The target is a DUF433 domain-containing protein from Verrucomicrobiae.

Target sequence: MPAQTMPHIWRDASGEAWIDETPYKVVHLAAEHLAHGWSAETLHENHPDLTLAQIYAALAWFYDHAEEIESQIQTQQQKADELLKKMGSHAVQQRLSRLKAGQVS

Starting nanobody, numbered sequentially along the chain: QVQLAETGGGLVQPGGARTLSCAASESILSIAYMGWYRQAPGKPRELVAEIKLRGSTTYGDSLKGRFTISRDNAANTVNLQMNNLAPEDTALYYCNAIAPEGLFVGYYWGQGTQVTVSS

Modelled complex:
């Protein structure tokens, strides 16, 4: 069975798709794209450490594998919701700020 | 959530060598960046070395090729080989990791291990 290849995108041993050697997976950009309706240019403005080539490759991969990636997004959203139910309001606020930022200095 | 534990610090004579090791609570194959920073008293924390998931490395400018970072997948550790140590290398050495956490990116630090090069 031929392996799928695409510039900038690769699968790790567990099958998750990464963007080059960046800390981002395709699922990260896909989630922002779907949640906010962000274009590639808007994704780039919010992730200036990525190139437009990397962003377009991630979106193309997403649309070629949409069922898989949307399932991953749903799973991660369910995990985040369960965490919120188990934390106090102050701890929840601090945790959400870190998670929603997407990067830490 | 990634937890990091450093080992290998201690007292070293000038010109000596030492290997620092950083064990991770998660598979290092799921961590995008792992590396070492150091902080000497009264100085800012500085990059020593970093290794990315697919193996590319970056070193701090002042190390003059004396340090080597590597990954040991079997031990699930990232190691820093330090050679020709000098008093200016005296610092608290921290392991660091940058990894996905859900739909976000998490940054993780160890407690640090002290390396002291006698003057």
């Amino acid at each position: 069975m031929p392996a799928q290849t695409m510039p900038h995108i690769w699968r790790d041993a567990s099958g998750e798709a990464w963007i080059d050697e960046t800390p981002y997976k395709v699922v990260h950009l896909a989630a922002e794209h779907l949640a906010h309706g962000w274009s590639a240019e808007t994704l780039h403005e919010n992730h200036p450490d990525l190139t437009l080539a990397q962003i377009y490759a991630a979106l193309a991969w997403f649309y070629d594998h949409a069922e898989e990636i949307e399932s991953q997004i749903q799973t991660q959203q369910q995990k985040a919701d369960e965490l919120l139910k188990k934390m106090g309001s102050h701890a929840v606020q601090q945790r959400l700020s870190r998670l929603k930022a997407g990067q830490v200095s | 959530q990634v937890q990091l534990a450093e080992t290998g610090g201690g007292l070293v004579q000038p010109g000596g060598a030492r290997t620092l090791s950083c064990a991770a609570s998660e598979s290092i194959l799921s961590i995008a960046y792992m590396g070492w920073y150091r902080q000497a008293p009264g100085k800012p924390r500085e990059l020593v070395a970093e290794i990315k998931l697919r193996g590319s490395t970056t070193y701090g400018d002042s190390l003059k090729g004396r340090f080597t970072i590597s990954r040991d997948n079997a031990a699930n550790t990232v190691n820093l080989q330090m050679n020709n140590l000098a008093p200016e290398d005296t610092a608290l050495y921290y392991c660091n990791a940058i990894a996905p956490e859900g739909l976000f990116v998490g940054y993780y630090w160890g407690q640090g291990t002290q390396v002291t090069v006698s003057s």

All structures and binding outcomes here are computed predictions, not laboratory measurements.

## Round 1

Is the binder's Y107W variant expected to keep, gain or lose binding?

Prediction: Likely to lose binding, by a wide margin. Y107, in CDR3, rests against target Q103 and V104, and with tryptophan there the binder has no reliably modelled placement. The larger ring may not fit. The starting design remains the incumbent, the best so far.

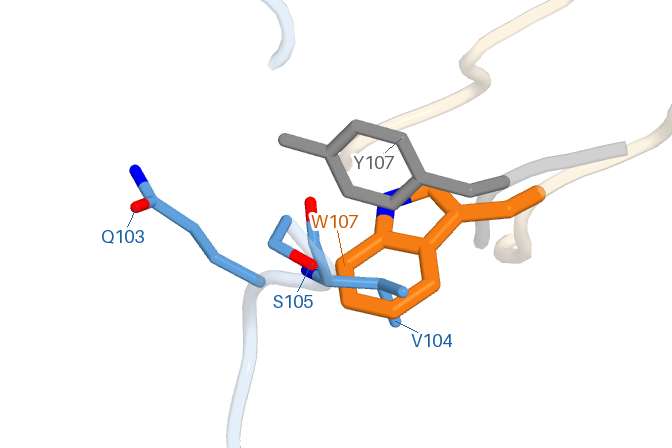
Y107W overlaid on the earlier pose near target Q103, V104 and S105, with the old side chain gray, the new one orange and target residues blue. Only one of the repeated predictions is pictured each time, with dashes for its possible hydrogen bonds; the text follows the consensus of the predictions, so the two can differ.

## Round 2

Does Y107E damage predicted binding?

Prediction: It does; binding suffers badly. A charged side chain replaces the ring that meets target Q103 and V104, and no dependable complex emerges. With tryptophan also disfavored, both the size and the aromatic character of tyrosine may matter. Y107 stays.

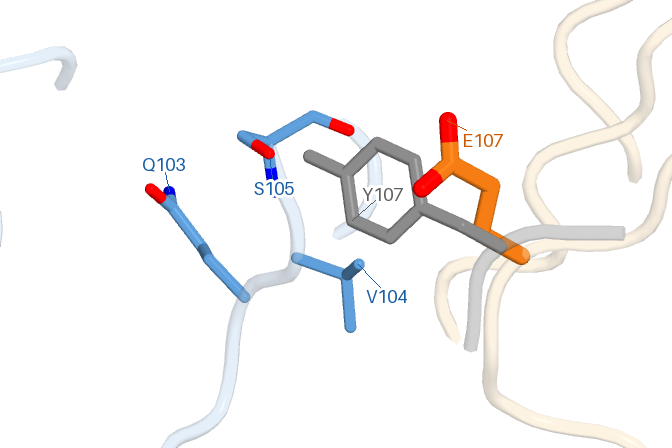
Y107E overlaid on the earlier pose, beside target Q103, V104 and S105.

## Round 3

True or false: would L29D+V105I boost predicted affinity?

Prediction: True, affinity goes up. Binder position 29, in CDR1, makes no consistent target contact as either residue. In CDR3, I105 lies against target P23 and Y24 as valine did, with one more carbon. Neither mutation is tested alone, so neither can take the credit. Both enter the incumbent.

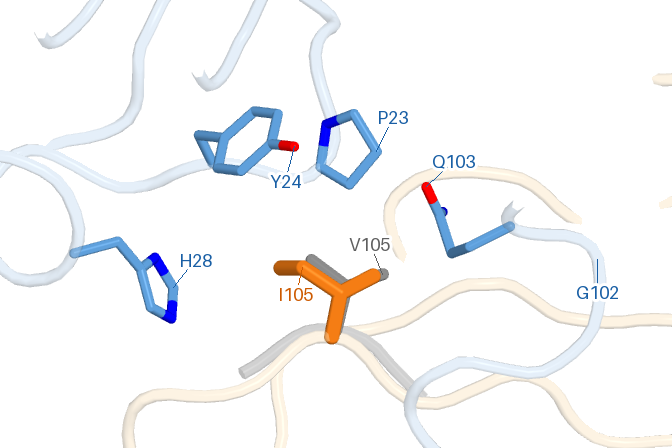
V105I with target P23, Y24, H28, G102 and Q103.

## Round 4

Is P100I+I105Y modelled as affinity-enhancing, affinity-reducing or affinity-neutral?

Prediction: Strongly affinity-reducing. In the incumbent's CDR3, P100 meets target W18, K25 and H28, while I105 meets target P23 and Y24. The variant cannot be placed with confidence. Losing proline's rigidity, adding a bulky tyrosine, or both could be responsible. The pair is dropped.

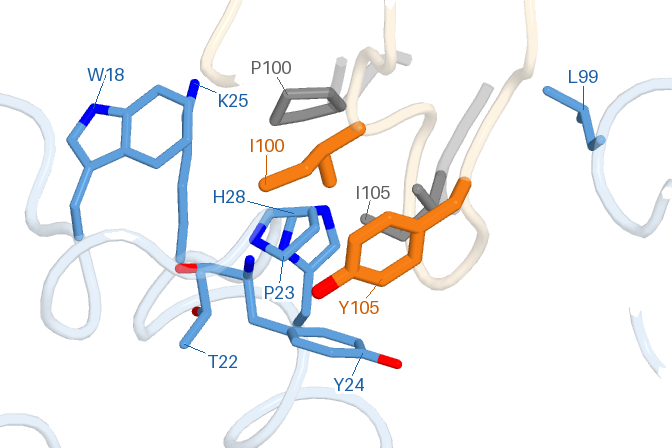
P100I+I105Y overlaid on the earlier pose, near target W18, P23, Y24, K25 and H28.

## Round 5

Should we expect I98V to keep, gain or lose binding?

Prediction: Likely to gain binding. This CDR3 residue still touches target P23 after losing a carbon, while binder Y33 loses a contact with target T22. Valine seems sufficient for the nonpolar contact, though the contacts do not explain the gain. I98V is carried forward.

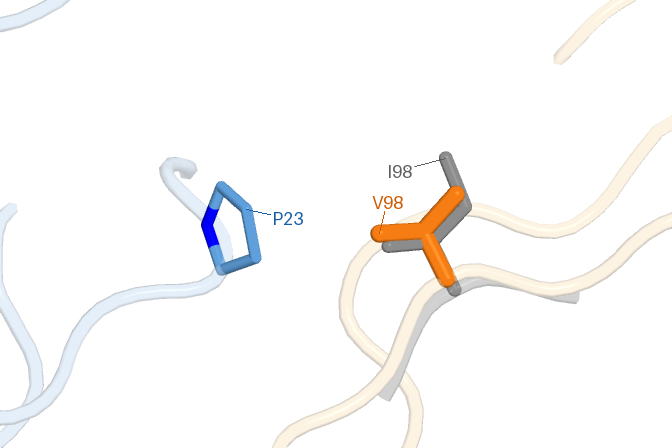
I98V beside target P23.

## Round 6

Is I105E expected to harm binding?

Prediction: It is; binding suffers severely. The incumbent's I105 now lies against target P23, Y24 and H28, whereas the glutamate variant has no trustworthy pose. Burying a charge against these rings probably costs too much. The incumbent keeps I105.

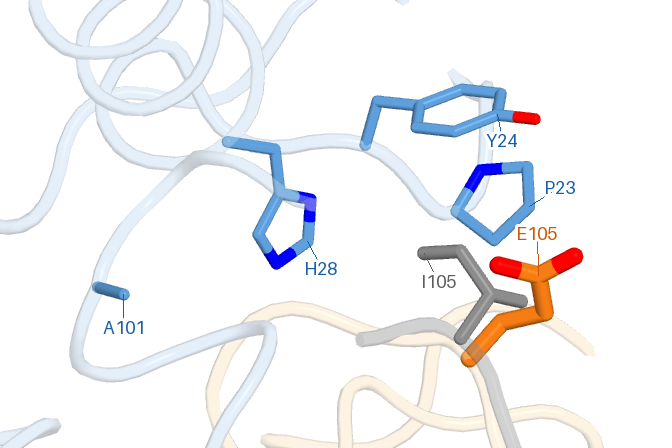
I105E with target P23, Y24, H28 and A101.

## Round 7

True or false: does I105M raise modelled affinity?

Prediction: False; affinity falls sharply. Methionine is nonpolar, yet the fit against target P23, Y24 and H28 gives way to an uncertain placement. Hydrophobicity alone seems insufficient: this patch may prefer the compact, beta-branched shape of valine or isoleucine. The mutation is discarded.

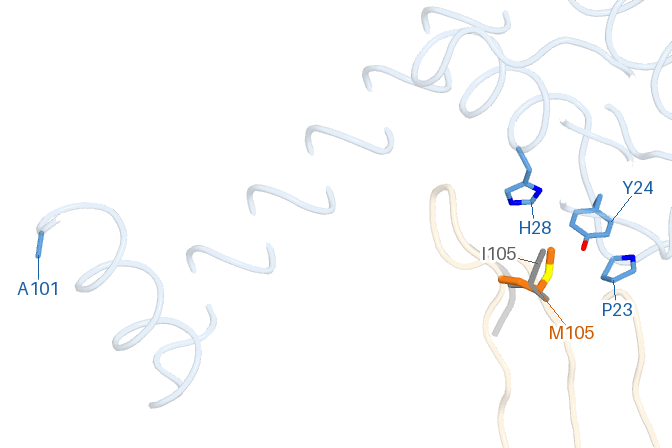
I105M near target P23, Y24, H28 and A101.

## Round 8

Does L53V enhance, reduce or preserve computed affinity?

Prediction: It enhances affinity. In CDR2, valine keeps leucine's contacts with target W10 and W18. Elsewhere, binder F104 gains a backbone hydrogen bond to target H28, and binder P100 loses touch with that histidine. The shorter side chain may let the loops settle differently. V53 joins the incumbent.

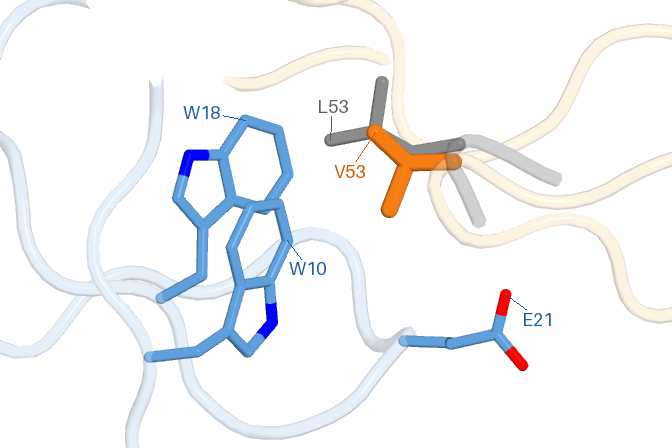
L53V with target W10, W18 and E21.

## Round 9

Is the L103I variant predicted to keep, gain or lose binding?

Prediction: Likely to lose a great deal. L103, in CDR3, spans target helix residues V27, A31 and Q76. Isoleucine retains only A31 of these, adding a backbone hydrogen bond to target H28. Binder G102 loses its own bond to H28, and binder E101 leaves target L99. Leucine's branching farther from the backbone appears to suit this surface, and L103 stays.

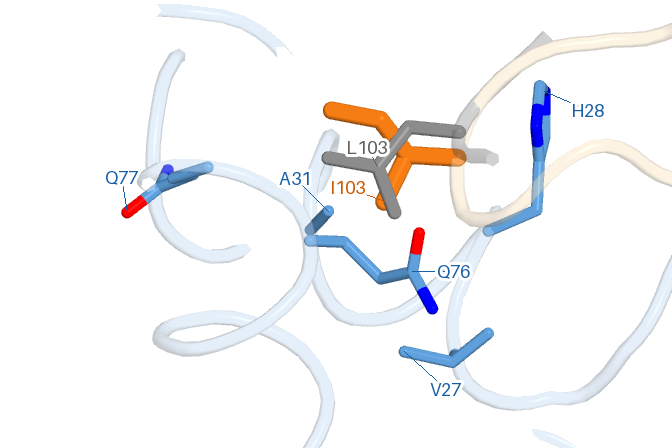
L103I among target V27, H28, A31, Q76 and Q77.

## Round 10

Does S30W+Y107T damage modelled binding?

Prediction: It does, heavily. Binder position 30, in CDR1, only grazes target W18 before and after. Binder Y107 by now rests on target G102, but threonine finds no lasting partner, and binder E101 loses target L99. The missing ring is a plausible cause, though the two mutations cannot be separated. Neither is kept.

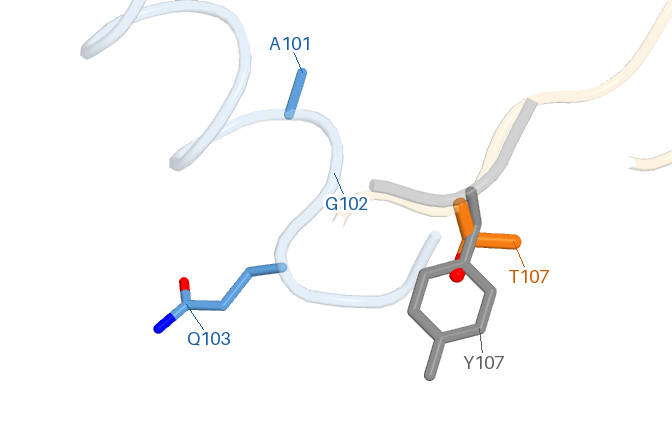
Y107T near target A101, G102 and Q103.

## Round 11

True or false: is R54S expected to boost affinity?

Prediction: False; affinity drops steeply. R54, in CDR2, lies against target W10 and E21 and forms a backbone hydrogen bond to E21. With serine, the binder's placement becomes unreliable. Serine could still offer the backbone bond, so arginine's long side chain probably matters. R54 remains.

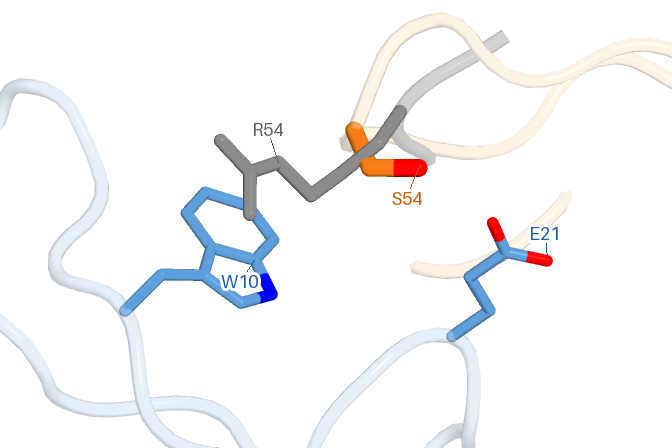
R54S beside target W10 and E21.

## Round 12

Which predicted category fits G55K: affinity-enhancing, affinity-reducing or affinity-neutral?

Prediction: Affinity-reducing, and greatly so. G55, in CDR2, makes a backbone hydrogen bond to target E21. Lysine instead leans on E21 and forms a salt bridge, but binder A32 loses target W18, and binder V53 loses target W10 and W18. The charge pair apparently cannot repay the lost tryptophan packing. The incumbent retains glycine.

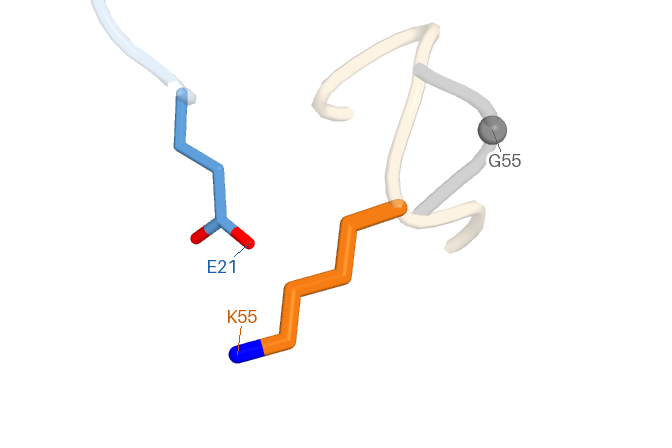
G55K beside target E21.

## Round 13

Would A32T be expected to keep, gain or lose binding?

Prediction: Likely to lose binding, by a large margin. A32, in CDR1, tucks against target W18 and P23, and the threonine variant yields no convincing pose. A larger, partly polar side chain may not fit where a methyl group does. A32 stays.

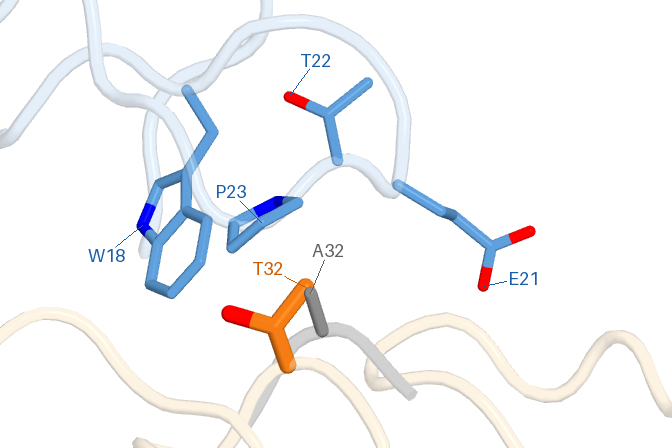
A32T with target W18, E21, T22 and P23.

## Round 14

Does M34V impair predicted binding?

Prediction: It doesn't; binding improves. Neither residue at this CDR1 position holds a steady contact with the target, so contacts offer no explanation. An indirect effect on how the loop is supported is possible. V34 becomes part of the incumbent.

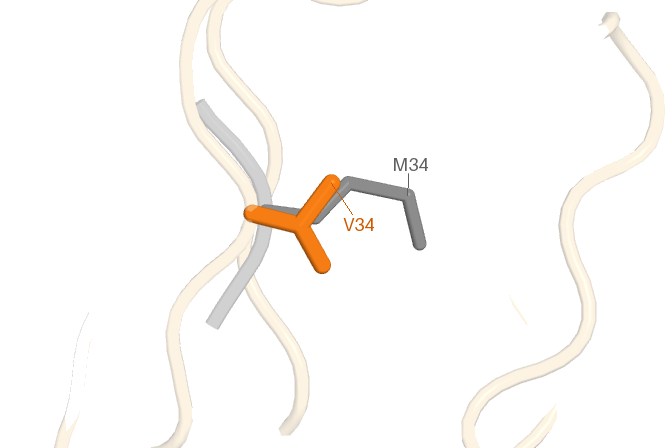
M34V, with no target residue close enough to draw.

## Round 15

True or false: would A32S increase computed affinity?

Prediction: False; affinity goes far down. Serine keeps alanine's contact with target P23 but loses target W18. Binder V53 also loses a contact it has acquired with target E21, while binder P100 regains target H28. Together with threonine, this suggests that a hydroxyl or extra bulk is unwelcome here. Alanine is retained.

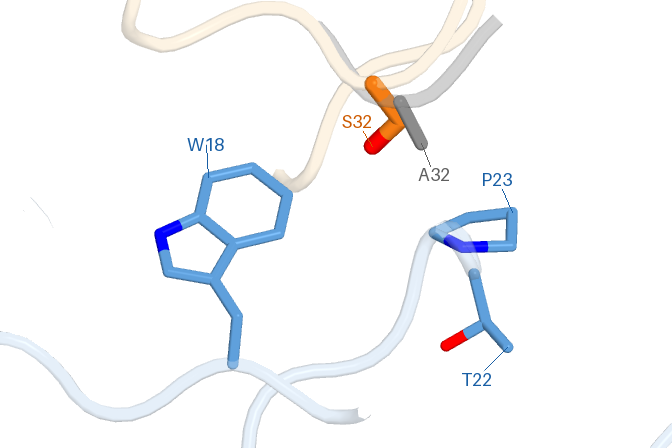
A32S near target W18, T22 and P23.

## Round 16

Is K52R+V53L expected to enhance affinity, reduce it or leave it level?

Prediction: It reduces affinity greatly. In CDR2, arginine touches target E21 as lysine did, and leucine keeps target W10 and W18 but loses E21. Binder A32 loses target W18, and at target H28, binder F104's backbone bond disappears as binder P100 makes contact. Undoing the favorable L53V may contribute, but arginine's share is unknown. The incumbent stands.

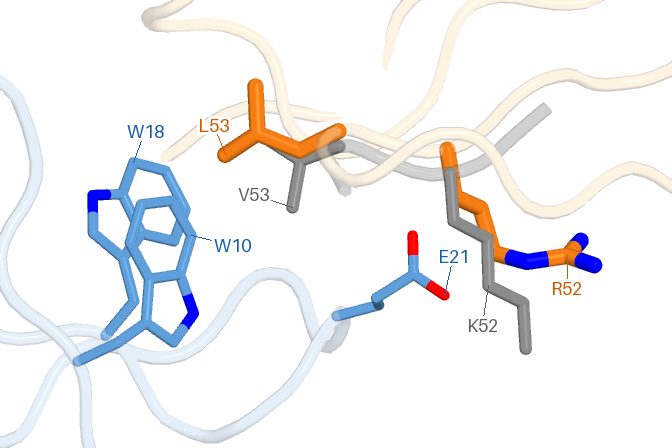
K52R+V53L with target W10, W18 and E21.

## Round 17

Is the F104S+I105V variant expected to keep, gain or lose binding?

Prediction: Likely to gain binding. In CDR3, F104's backbone hydrogen bond to target H28 gives way to a glancing touch from serine, and V105 keeps target P23 and Y24 but not H28. The pose shifts, with binder P100 gaining target P23 and binder G102 losing its backbone bond to H28. The new seating may explain the gain, which cannot be assigned to either mutation alone. Both are carried forward.

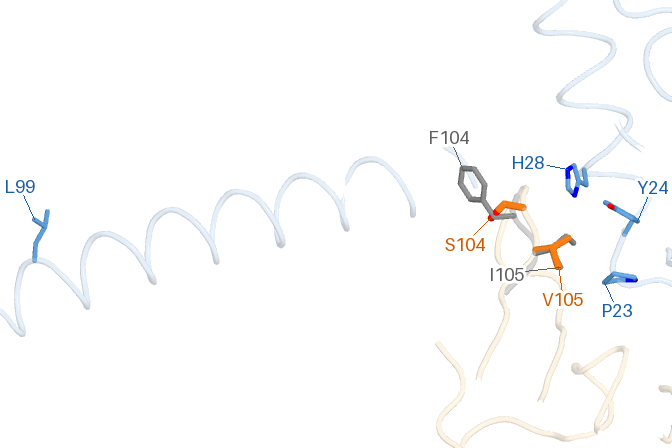
F104S+I105V near target P23, Y24, H28 and L99.

## Round 18

Is Y33R predicted to damage binding?

Prediction: It is; binding suffers. Y33, in CDR1, sits against target P23, which arginine only brushes. Aromatic rings often pair well with proline, and a flexible, charged chain is probably a poorer partner. The incumbent keeps Y33.

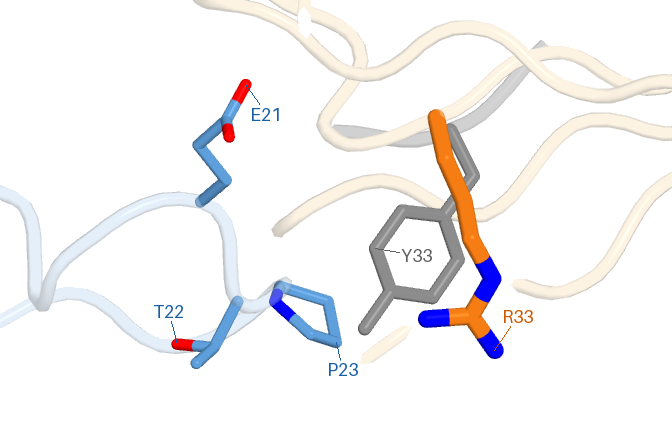
Y33R beside target E21, T22 and P23.

## What the predictions favor

The best design is the incumbent from round 17, carrying L29D+M34V+L53V+I98V+F104S, with position 105 back at its original valine. It is predicted to be far better than the starting design, and its interface is modelled with confidence.

Final sequence: QVQLAETGGGLVQPGGARTLSCAASESIDSIAYVGWYRQAPGKPRELVAEIKVRGSTTYGDSLKGRFTISRDNAANTVNLQMNNLAPEDTALYYCNAVAPEGLSVGYYWGQGTQVTVSS

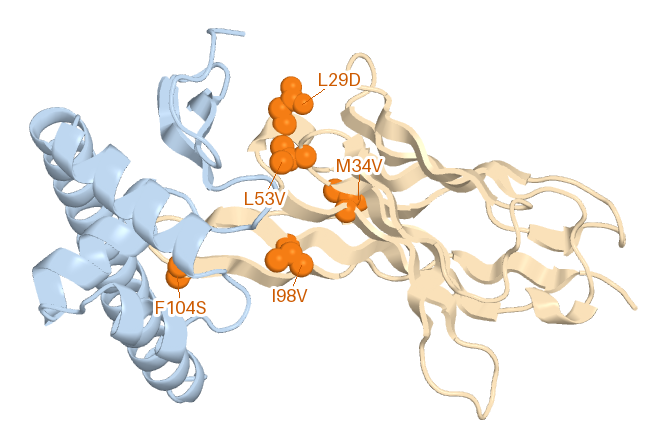
The final complex, with the target pale blue, the binder pale orange and side chains that differ from the start as orange spheres.

The predictions favor a binder that fits closely around the target's E21 to K25 loop and its strand residues W10 and W18. In CDR2, compact V53 and long R54 cover the tryptophan patch, K52 touches target E21, and positions 54 to 56 hold that glutamate through backbone hydrogen bonds. In CDR1, small A32 and aromatic Y33 meet target P23.

In CDR3, the favored residues are valine at 98 against target P23, and valine or isoleucine at 105 against target P23 and Y24. Leucine at 103 reaches target V27, A31 and Q76. Binder P100 contacts target W18, P23 and K25, though it is never changed alone.

The predictions disfavor hydroxyl-bearing residues at binder position 32, arginine at 33, isoleucine at 103, and glutamate or methionine at 105. They also argue against shortening R54 to serine or trading G55 for lysine, even for a salt bridge. Y107 is best kept despite having no steady contact in the final complex, since every variant that replaces it is predicted to fare much worse.